Biochemist: The target is a TonB C-terminal domain-containing protein from Betaproteobacteria: MVCPTQVKPELPRRALQEGTSGVVRAQARISGGVVKEVTILSGPRVFHAAVRSAMLQYKCVSGADDVIAVQEFEFKIE

The starting antibody Fv, numbered sequentially along each chain, is: VH: EVQLQQSGAELVKPGASVKLSCTSSGFTFTDYYIQWVKQRPEEGLEWIGRINPSYGSTKYDPKFQGKATITVDTSSNTAYLQLNSLTSEDTALYYCTRGGRFISFVSTYWGQGTLVTVSA VL: DIQMTQSPASLSASVGETVTITCRASGNIITLLSWFQQKQGKSPQLLVYSASNLADGVPSRFSGSGSGTQYSLKINSLQPEDFGTYYCQHSLDFPLTFGGGTKLEIK

Predicted complex (target, then binder):
Amino acid sequence: MVCPTQVKPELPRRALQEGTSGVVRAQARISGGVVKEVTILSGPRVFHAAVRSAMLQYKCVSGADDVIAVQEFEFKIE
Amino acid sequence: EVQLQQSGAELVKPGASVKLSCTSSGFTFTDYYIQWVKQRPEEGLEWIGRINPSYGSTKYDPKFQGKATITVDTSSNTAYLQLNSLTSEDTALYYCTRGGRFISFVSTYWGQGTLVTVSA
Amino acid sequence: DIQMTQSPASLSASVGETVTITCRASGNIITLLSWFQQKQGKSPQLLVYSASNLADGVPSRFSGSGSGTQYSLKINSLQPEDFGTYYCQHSLDFPLTFGGGTKLEIK
């Protein structure tokens, strides 16, 4: 499965201010080349909206059927 | 043109340590997880662990905690697997693999494998 | 931890036959299952991801299916190049365990 256009989640301002790092695992359902649904499987709540927003903007190669994929996002405050 | 080039075969004595390398080309090294897989002769595949090259963060199967250490050198696009306190059960073929850009942990590309033989 | 039980452990079939290999997960893996083919002396190669999606370059005679805890790989019209060992692997959460493998022999 290929998504040539992927959007990086923005680091939430609250996470930057608090120095919060973490790993989010998110499930996407892709249909017709677009992400139709995002389900957060695990990870700090502070990142959930950013991850969901980014994944919903992905542009993927068209397929006949729905594809379920899991992506891991690591956020580290340096 | 994605390549994962692994280091050559190792013949080592019990109790020793060995460090295997996996040098990547044809992709942006820090964009993908690198994973290691063990295969003993005539046995199945065992997932050892994975590393995020951007941060060096790792996860291991509990069976390999203390046995295996995965590291990277991003300046050379190289991942390493160190195996400690070798026994005959560590005699195996070891693969490095690259995950997908989107589906992080699906091993889409595999190295050629490195044979480690632990011989008394 | 999710355990993968793969069956059969070995299978003999003739060219032109259709075969089915199954994997059972010890818990729901929500279609996060891949199939790999390993020919003798070679590295494994990805065949199927997300239960039913063919990897690039994989012939359409291969198909994957399943949901929940039960998954299958079907090979239609078996060809001589299809013999080897097949493995499933889940990608739900760590550790990313493999099935025990199915050795497919062509007779």

Structural biologist: All structures and binding effects here are computed predictions, not measurements.

Biochemist: Do heavy-chain Ser104Ala and Phe105Ile with light-chain Leu92Gln improve or spoil binding?

Structural biologist: They are predicted to spoil it. In CDR-H3, Ala104 loses serine's hydrogen bond to the target Glu72 backbone, and Ile105 loses phenylalanine's packing against target Arg25 and Glu72. Light-chain 92 still bonds to Arg25 through its backbone.

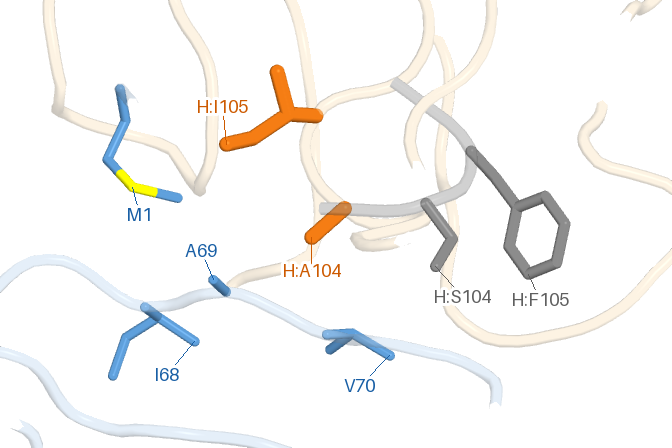
Heavy-chain Phe105Ile and Ser104Ala near target Val70, old binder overlaid on the new pose, with old side chains gray, new ones orange and target residues blue. Only one of the repeated predictions is pictured each time, with dashes for its possible hydrogen bonds; a bond that most other predictions lack is treated as absent in the text.

Biochemist: Good or bad for binding: heavy-chain Asn52Arg, Ile103Phe and Phe105His?

Structural biologist: Very bad, by prediction. Asn52 in CDR-H2 normally hydrogen-bonds to target Glu74, and Ile103 rests against target Ala69. The variant cannot be placed reliably, so contacts don't reveal the cause.

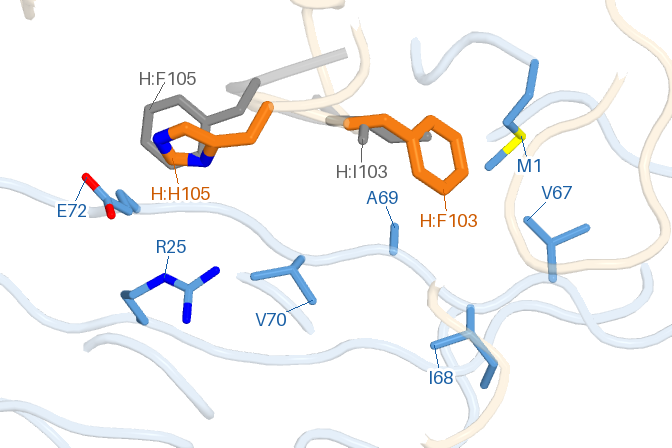
Heavy-chain Ile103Phe and Phe105His with target Arg25, Ala69 and Glu72.

Biochemist: What do heavy-chain Tyr33Phe, Ser104Leu and Phe105Ala do to binding?

Structural biologist: They impair modelled binding. The original residues all touch target Glu72; their replacements make no lasting contact. Losing the hydrogen-bonding hydroxyls at 33 and 104 plausibly contributes.

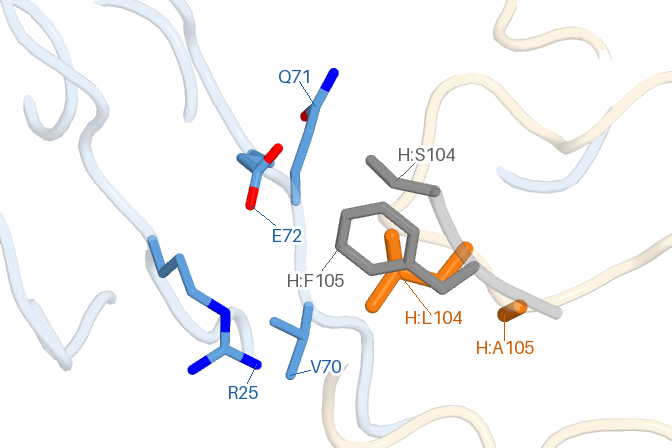
Heavy-chain Ser104Leu and Phe105Ala with target Arg25 and Glu72.

Biochemist: With only heavy-chain Arg50His and Ser104His, would binding stay the same?

Structural biologist: No, it is expected to decrease. The new pose is uncertain, but the shorter, mostly neutral histidine is unlikely to preserve Arg50's salt bridge with target Glu72.

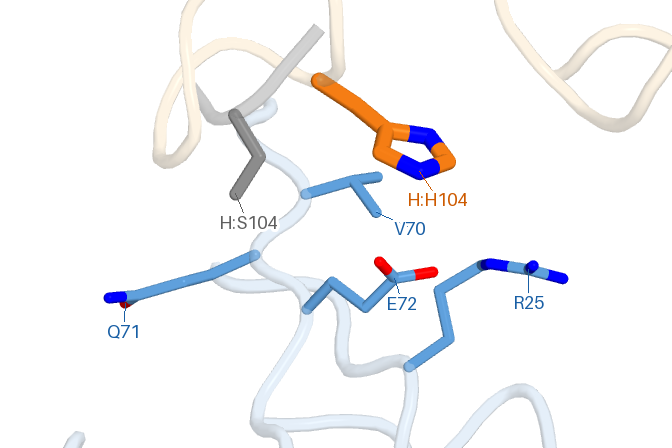
Heavy-chain Ser104His with target Val70, Gln71 and Glu72.

Biochemist: How would binding shift with heavy-chain Arg101Lys, Ile103Phe and Ser104Thr?

Structural biologist: It is predicted to strengthen, making this the best design so far. Phe103 reaches beyond target Ala69 to Val2 and Val67, and Lys101's backbone bonds to target Gln6, replacing arginine's packing. Thr104 loses serine's hydrogen bond, and some light-chain contacts go. Broader hydrophobic coverage may outweigh those losses, though no mutation is isolated.

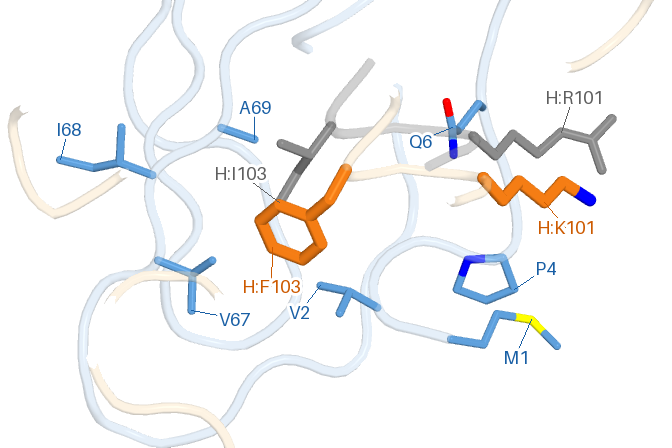
Heavy-chain Ile103Phe and Arg101Lys with target Val2, Gln6, Val67 and Ala69.

Biochemist: Does adding heavy-chain Ser57Thr and Phe103Arg to that design make a better binder?

Structural biologist: No, a much poorer one in the predictions, with no dependable pose. Arginine would bring charge into Phe103's hydrophobic patch, and Ser57's hydrogen bond to target Glu74 may also suffer.

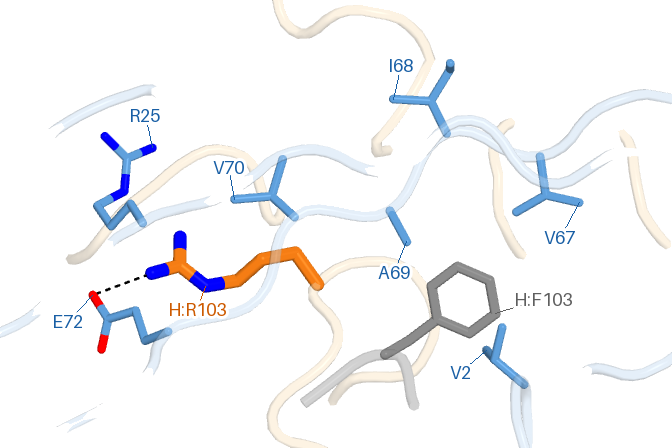
Heavy-chain Phe103Arg with target Val2, Val67 and Ala69.

Biochemist: Does heavy-chain Phe103Tyr with light-chain Leu32Thr and Phe94Ile help or hurt?

Structural biologist: It hurts predicted binding. Tyr103 leaves the hydrophobic patch, perhaps because its hydroxyl is awkward to bury. Thr32 keeps target Val70 but loses Ile68 and Ala69, and Ile94 gives up the packing against target Glu72.

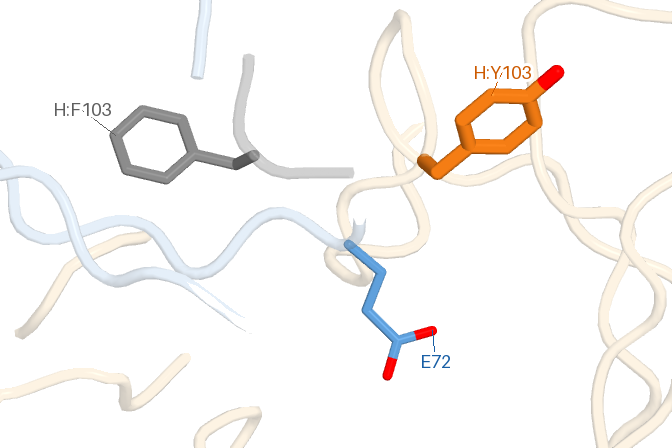
Heavy-chain Phe103Tyr with target Glu72, old binder overlaid on the new pose.

Biochemist: Good or bad: heavy-chain Phe105Pro with light-chain Ile30Leu, Thr31Ile and Leu92Gln?

Structural biologist: Very bad, as computed, and the pose is unresolved. Proline removes the ring lying against target Glu72 and may distort CDR-H3. Leu30 could also disturb isoleucine's fit against target Gln27 and Ile68.

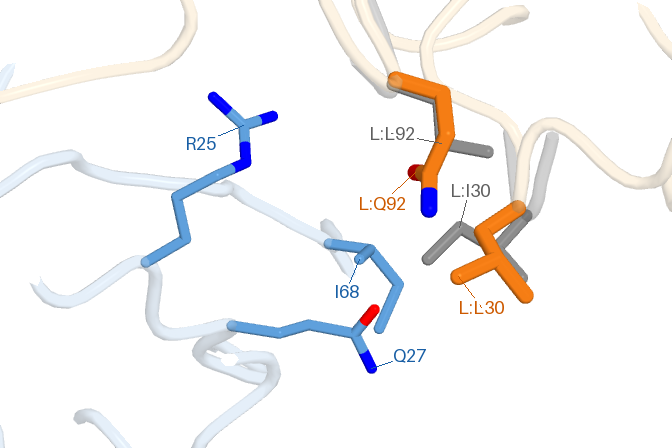
Light-chain Ile30Leu and Leu92Gln with target Arg25, Gln27 and Ile68.

Biochemist: Explain what heavy-chain Phe103Val and Phe105Arg with light-chain Leu92Glu do.

Structural biologist: They severely impair predicted binding. Without a trustworthy structure, I can only suspect that removing both aromatic rings costs packing against the target's hydrophobic patch and Glu72.

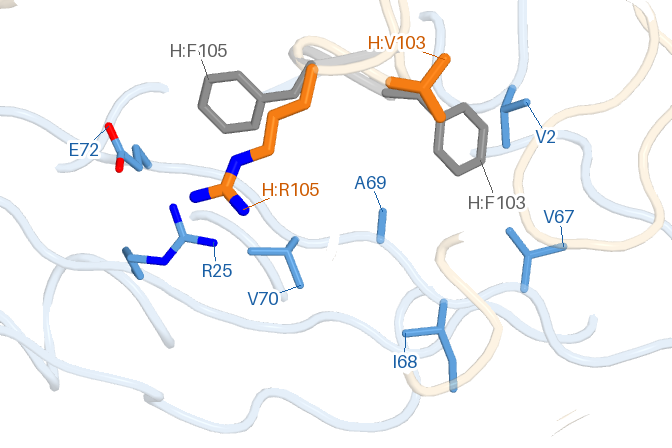
Heavy-chain Phe103Val and Phe105Arg overlaid on the earlier pose, with target Val2, Val67 and Glu72.

Biochemist: Would binding hold steady with heavy-chain Phe103Ile and Thr104Ser plus light-chain Ile30Leu and Asn53Tyr?

Structural biologist: No, it is expected to fall sharply. Restoring Ile103 may forfeit the reach to target Val2 and Val67, whereas Thr104 and Asn53 have only glancing contacts to lose. No reliable pose confirms this.

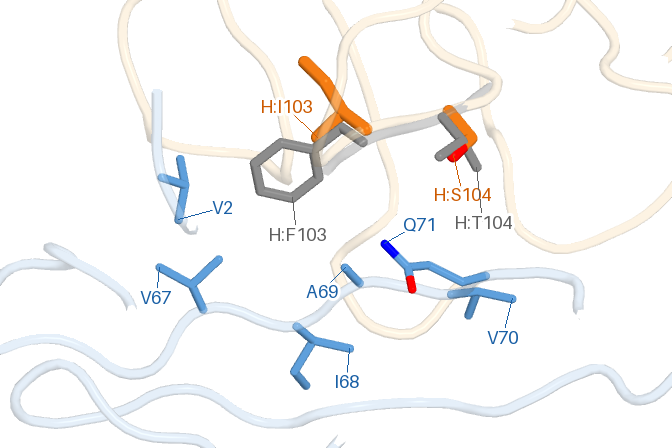
Heavy-chain Phe103Ile and Thr104Ser overlaid on the earlier pose, with target Val2, Val67 and Val70.

Biochemist: How would binding shift with heavy-chain Arg50Ile and Phe105Gly plus light-chain Leu32Glu and Asn53Lys?

Structural biologist: It weakens greatly in the model. Placement is uncertain, but the salt bridge and Phe105's packing with target Glu72 would go, and Glu32 would put charge where leucine covers target Ile68, Ala69 and Val70.

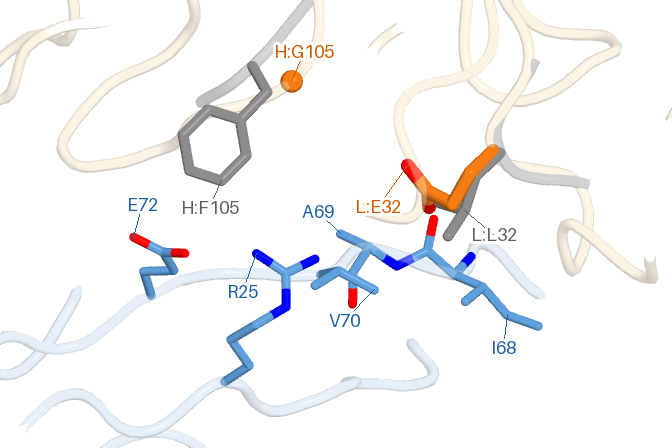
Light-chain Leu32Glu and heavy-chain Phe105Gly overlaid on the earlier pose, with target Ile68, Val70 and Glu72.

Biochemist: Does the version with heavy-chain Tyr33Ser, Arg50Lys and Tyr55Ile beat the best design so far?

Structural biologist: No, it is predicted to be far poorer, with no settled pose. Lysine keeps the charge but may miss arginine's geometry at target Glu72, and isoleucine may poorly replace Tyr55's ring against target Glu74 and Lys76.

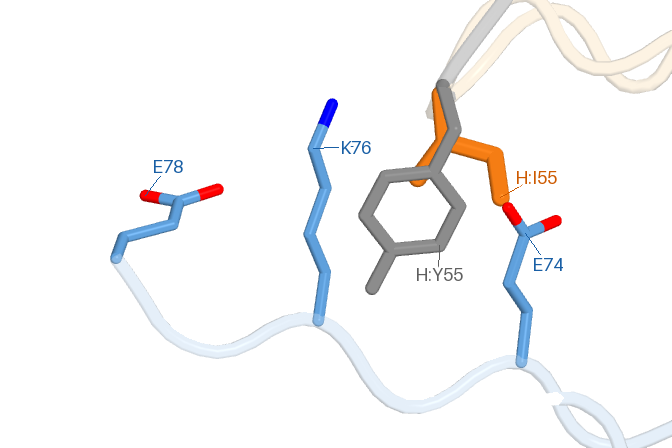
Heavy-chain Tyr55Ile overlaid on the earlier pose, with target Glu74, Lys76 and Glu78.

Biochemist: Does heavy-chain Phe105Tyr with light-chain Asn53Tyr, Ala55Glu and Phe94Leu improve or spoil binding?

Structural biologist: It improves predicted binding, and all four mutations carry forward. Tyr105 keeps the packing against target Glu72 and adds a hydrogen bond to it. Tyr53 lies against target Val67, which asparagine only grazes, and bonds to the target Asp65 backbone. Glu55 makes no stable contact, and Leu94 merely brushes Glu72. The tyrosines seem the likeliest contributors, though neither is tested alone.

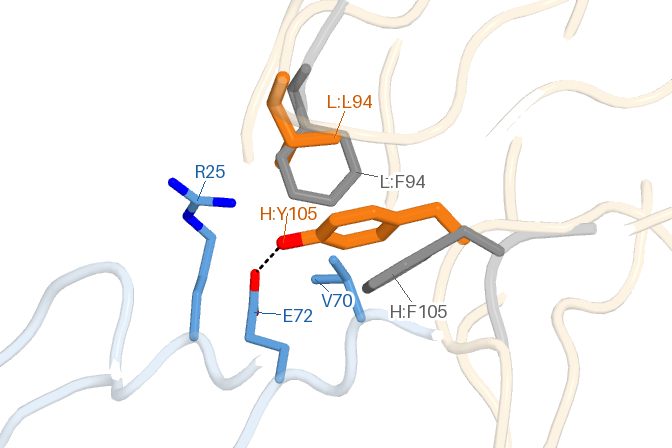
Heavy-chain Phe105Tyr and light-chain Phe94Leu with target Arg25, Val70 and Glu72.

Biochemist: Good or bad: heavy-chain Tyr32Glu and Asn52Tyr?

Structural biologist: Very bad for modelled binding. Tyr52 trades asparagine's hydrogen bond to target Glu74 for packing, probably a poor exchange beside a carboxylate. Glu32 loses a faint contact with target Met1, and CDR-H3 loosens against target Val2, Val67 and Val70.

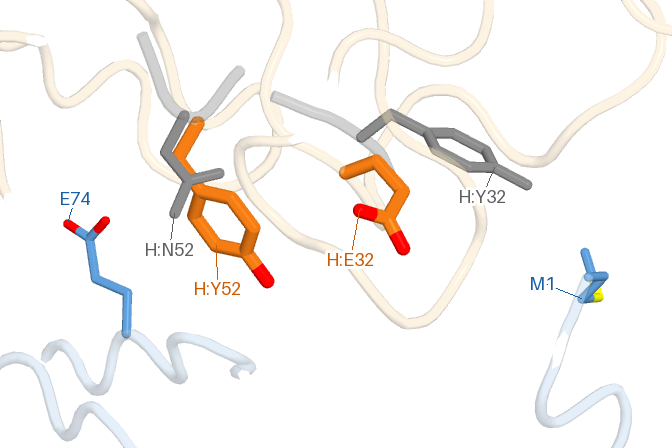
Heavy-chain Asn52Tyr and Tyr32Glu with target Met1 and Glu74.

Biochemist: What do heavy-chain Lys101His and light-chain Tyr49Val do?

Structural biologist: They enhance predicted binding, and both are kept. Where Lys101's backbone bonds to target Gln71, His101 nestles against target Met1, Pro4 and Gln6, hydrogen-bonding to Pro4's backbone and to Gln6. Framework Val49 loses tyrosine's contact with target Val2, but light-chain Tyr53 picks up Val2 and Ala64 while releasing Asp65. Histidine's compact ring may suit the target's N-terminal loop, though the two mutations share the result.

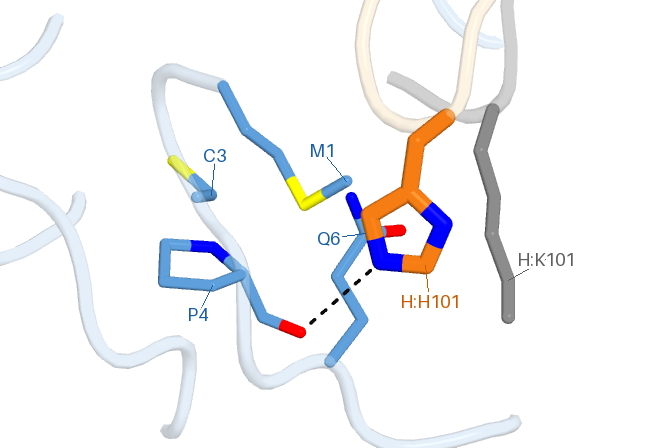
Heavy-chain Lys101His with target Met1, Pro4 and Gln6.

Biochemist: If heavy-chain Thr104Lys and light-chain Thr31Pro were the only further changes, would binding stay the same?

Structural biologist: No, it is predicted to drop steeply. Thr104 now pairs backbone to backbone with target Val70 and bonds to the Glu72 backbone. Lys104 only skims target Gln6 and Gln71, suggesting it is too long to fit against that strand. Pro31 packs more closely than threonine against target Ile68, without rescuing the design.

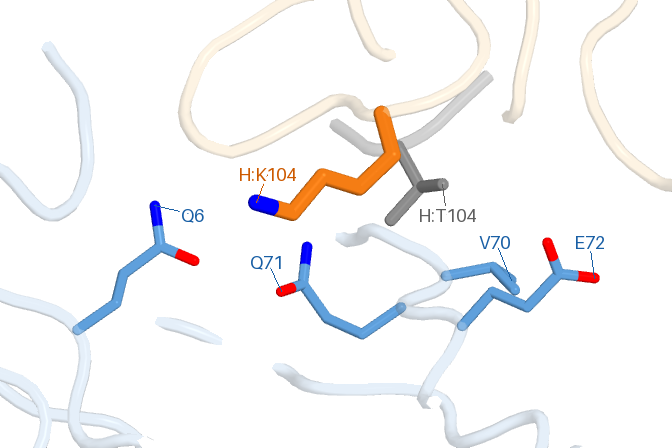
Heavy-chain Thr104Lys with target Gln6, Val70, Gln71 and Glu72.

Biochemist: Which design is best overall?

Structural biologist: The one combining heavy-chain Arg101His, Ile103Phe, Ser104Thr and Phe105Tyr with light-chain Tyr49Val, Asn53Tyr, Ala55Glu and Phe94Leu. Its interface is confidently modelled, and its predicted binding is far better than the starting design's: VH: EVQLQQSGAELVKPGASVKLSCTSSGFTFTDYYIQWVKQRPEEGLEWIGRINPSYGSTKYDPKFQGKATITVDTSSNTAYLQLNSLTSEDTALYYCTRGGHFFTYVSTYWGQGTLVTVSA VL: DIQMTQSPASLSASVGETVTITCRASGNIITLLSWFQQKQGKSPQLLVVSASYLEDGVPSRFSGSGSGTQYSLKINSLQPEDFGTYYCQHSLDLPLTFGGGTKLEIK

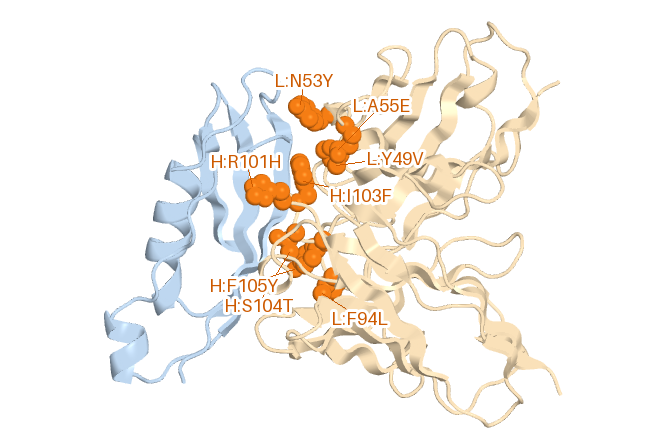
The final complex, target pale blue and binder pale orange, with side chains differing from the start as orange spheres.

Biochemist: What does this target want from a binder?

Structural biologist: The predictions favor an aromatic CDR-H3 along the target strand from Val67 to Glu72: heavy-chain Phe102 and Phe103 on the hydrophobic surface around target Val2 and Ala69, His101 against the N-terminal loop, a small hydroxyl-bearing Thr104, and Tyr105 bonding to target Arg25 and Glu72. Light-chain Leu32 and Tyr53 extend the packing.

They also favor polar partners for the target's charges: heavy-chain Arg50 and Tyr33 for Glu72, heavy-chain Asn52 and Ser57 for Glu74, heavy-chain Asp31 for Lys8, and light-chain Asp93 for Arg25.

They argue against removing the glutamates' partners, adding bulk at heavy-chain 104, or putting charge at heavy-chain 103 or light-chain 32. Since the mutations always come in groups, each preference remains an inference.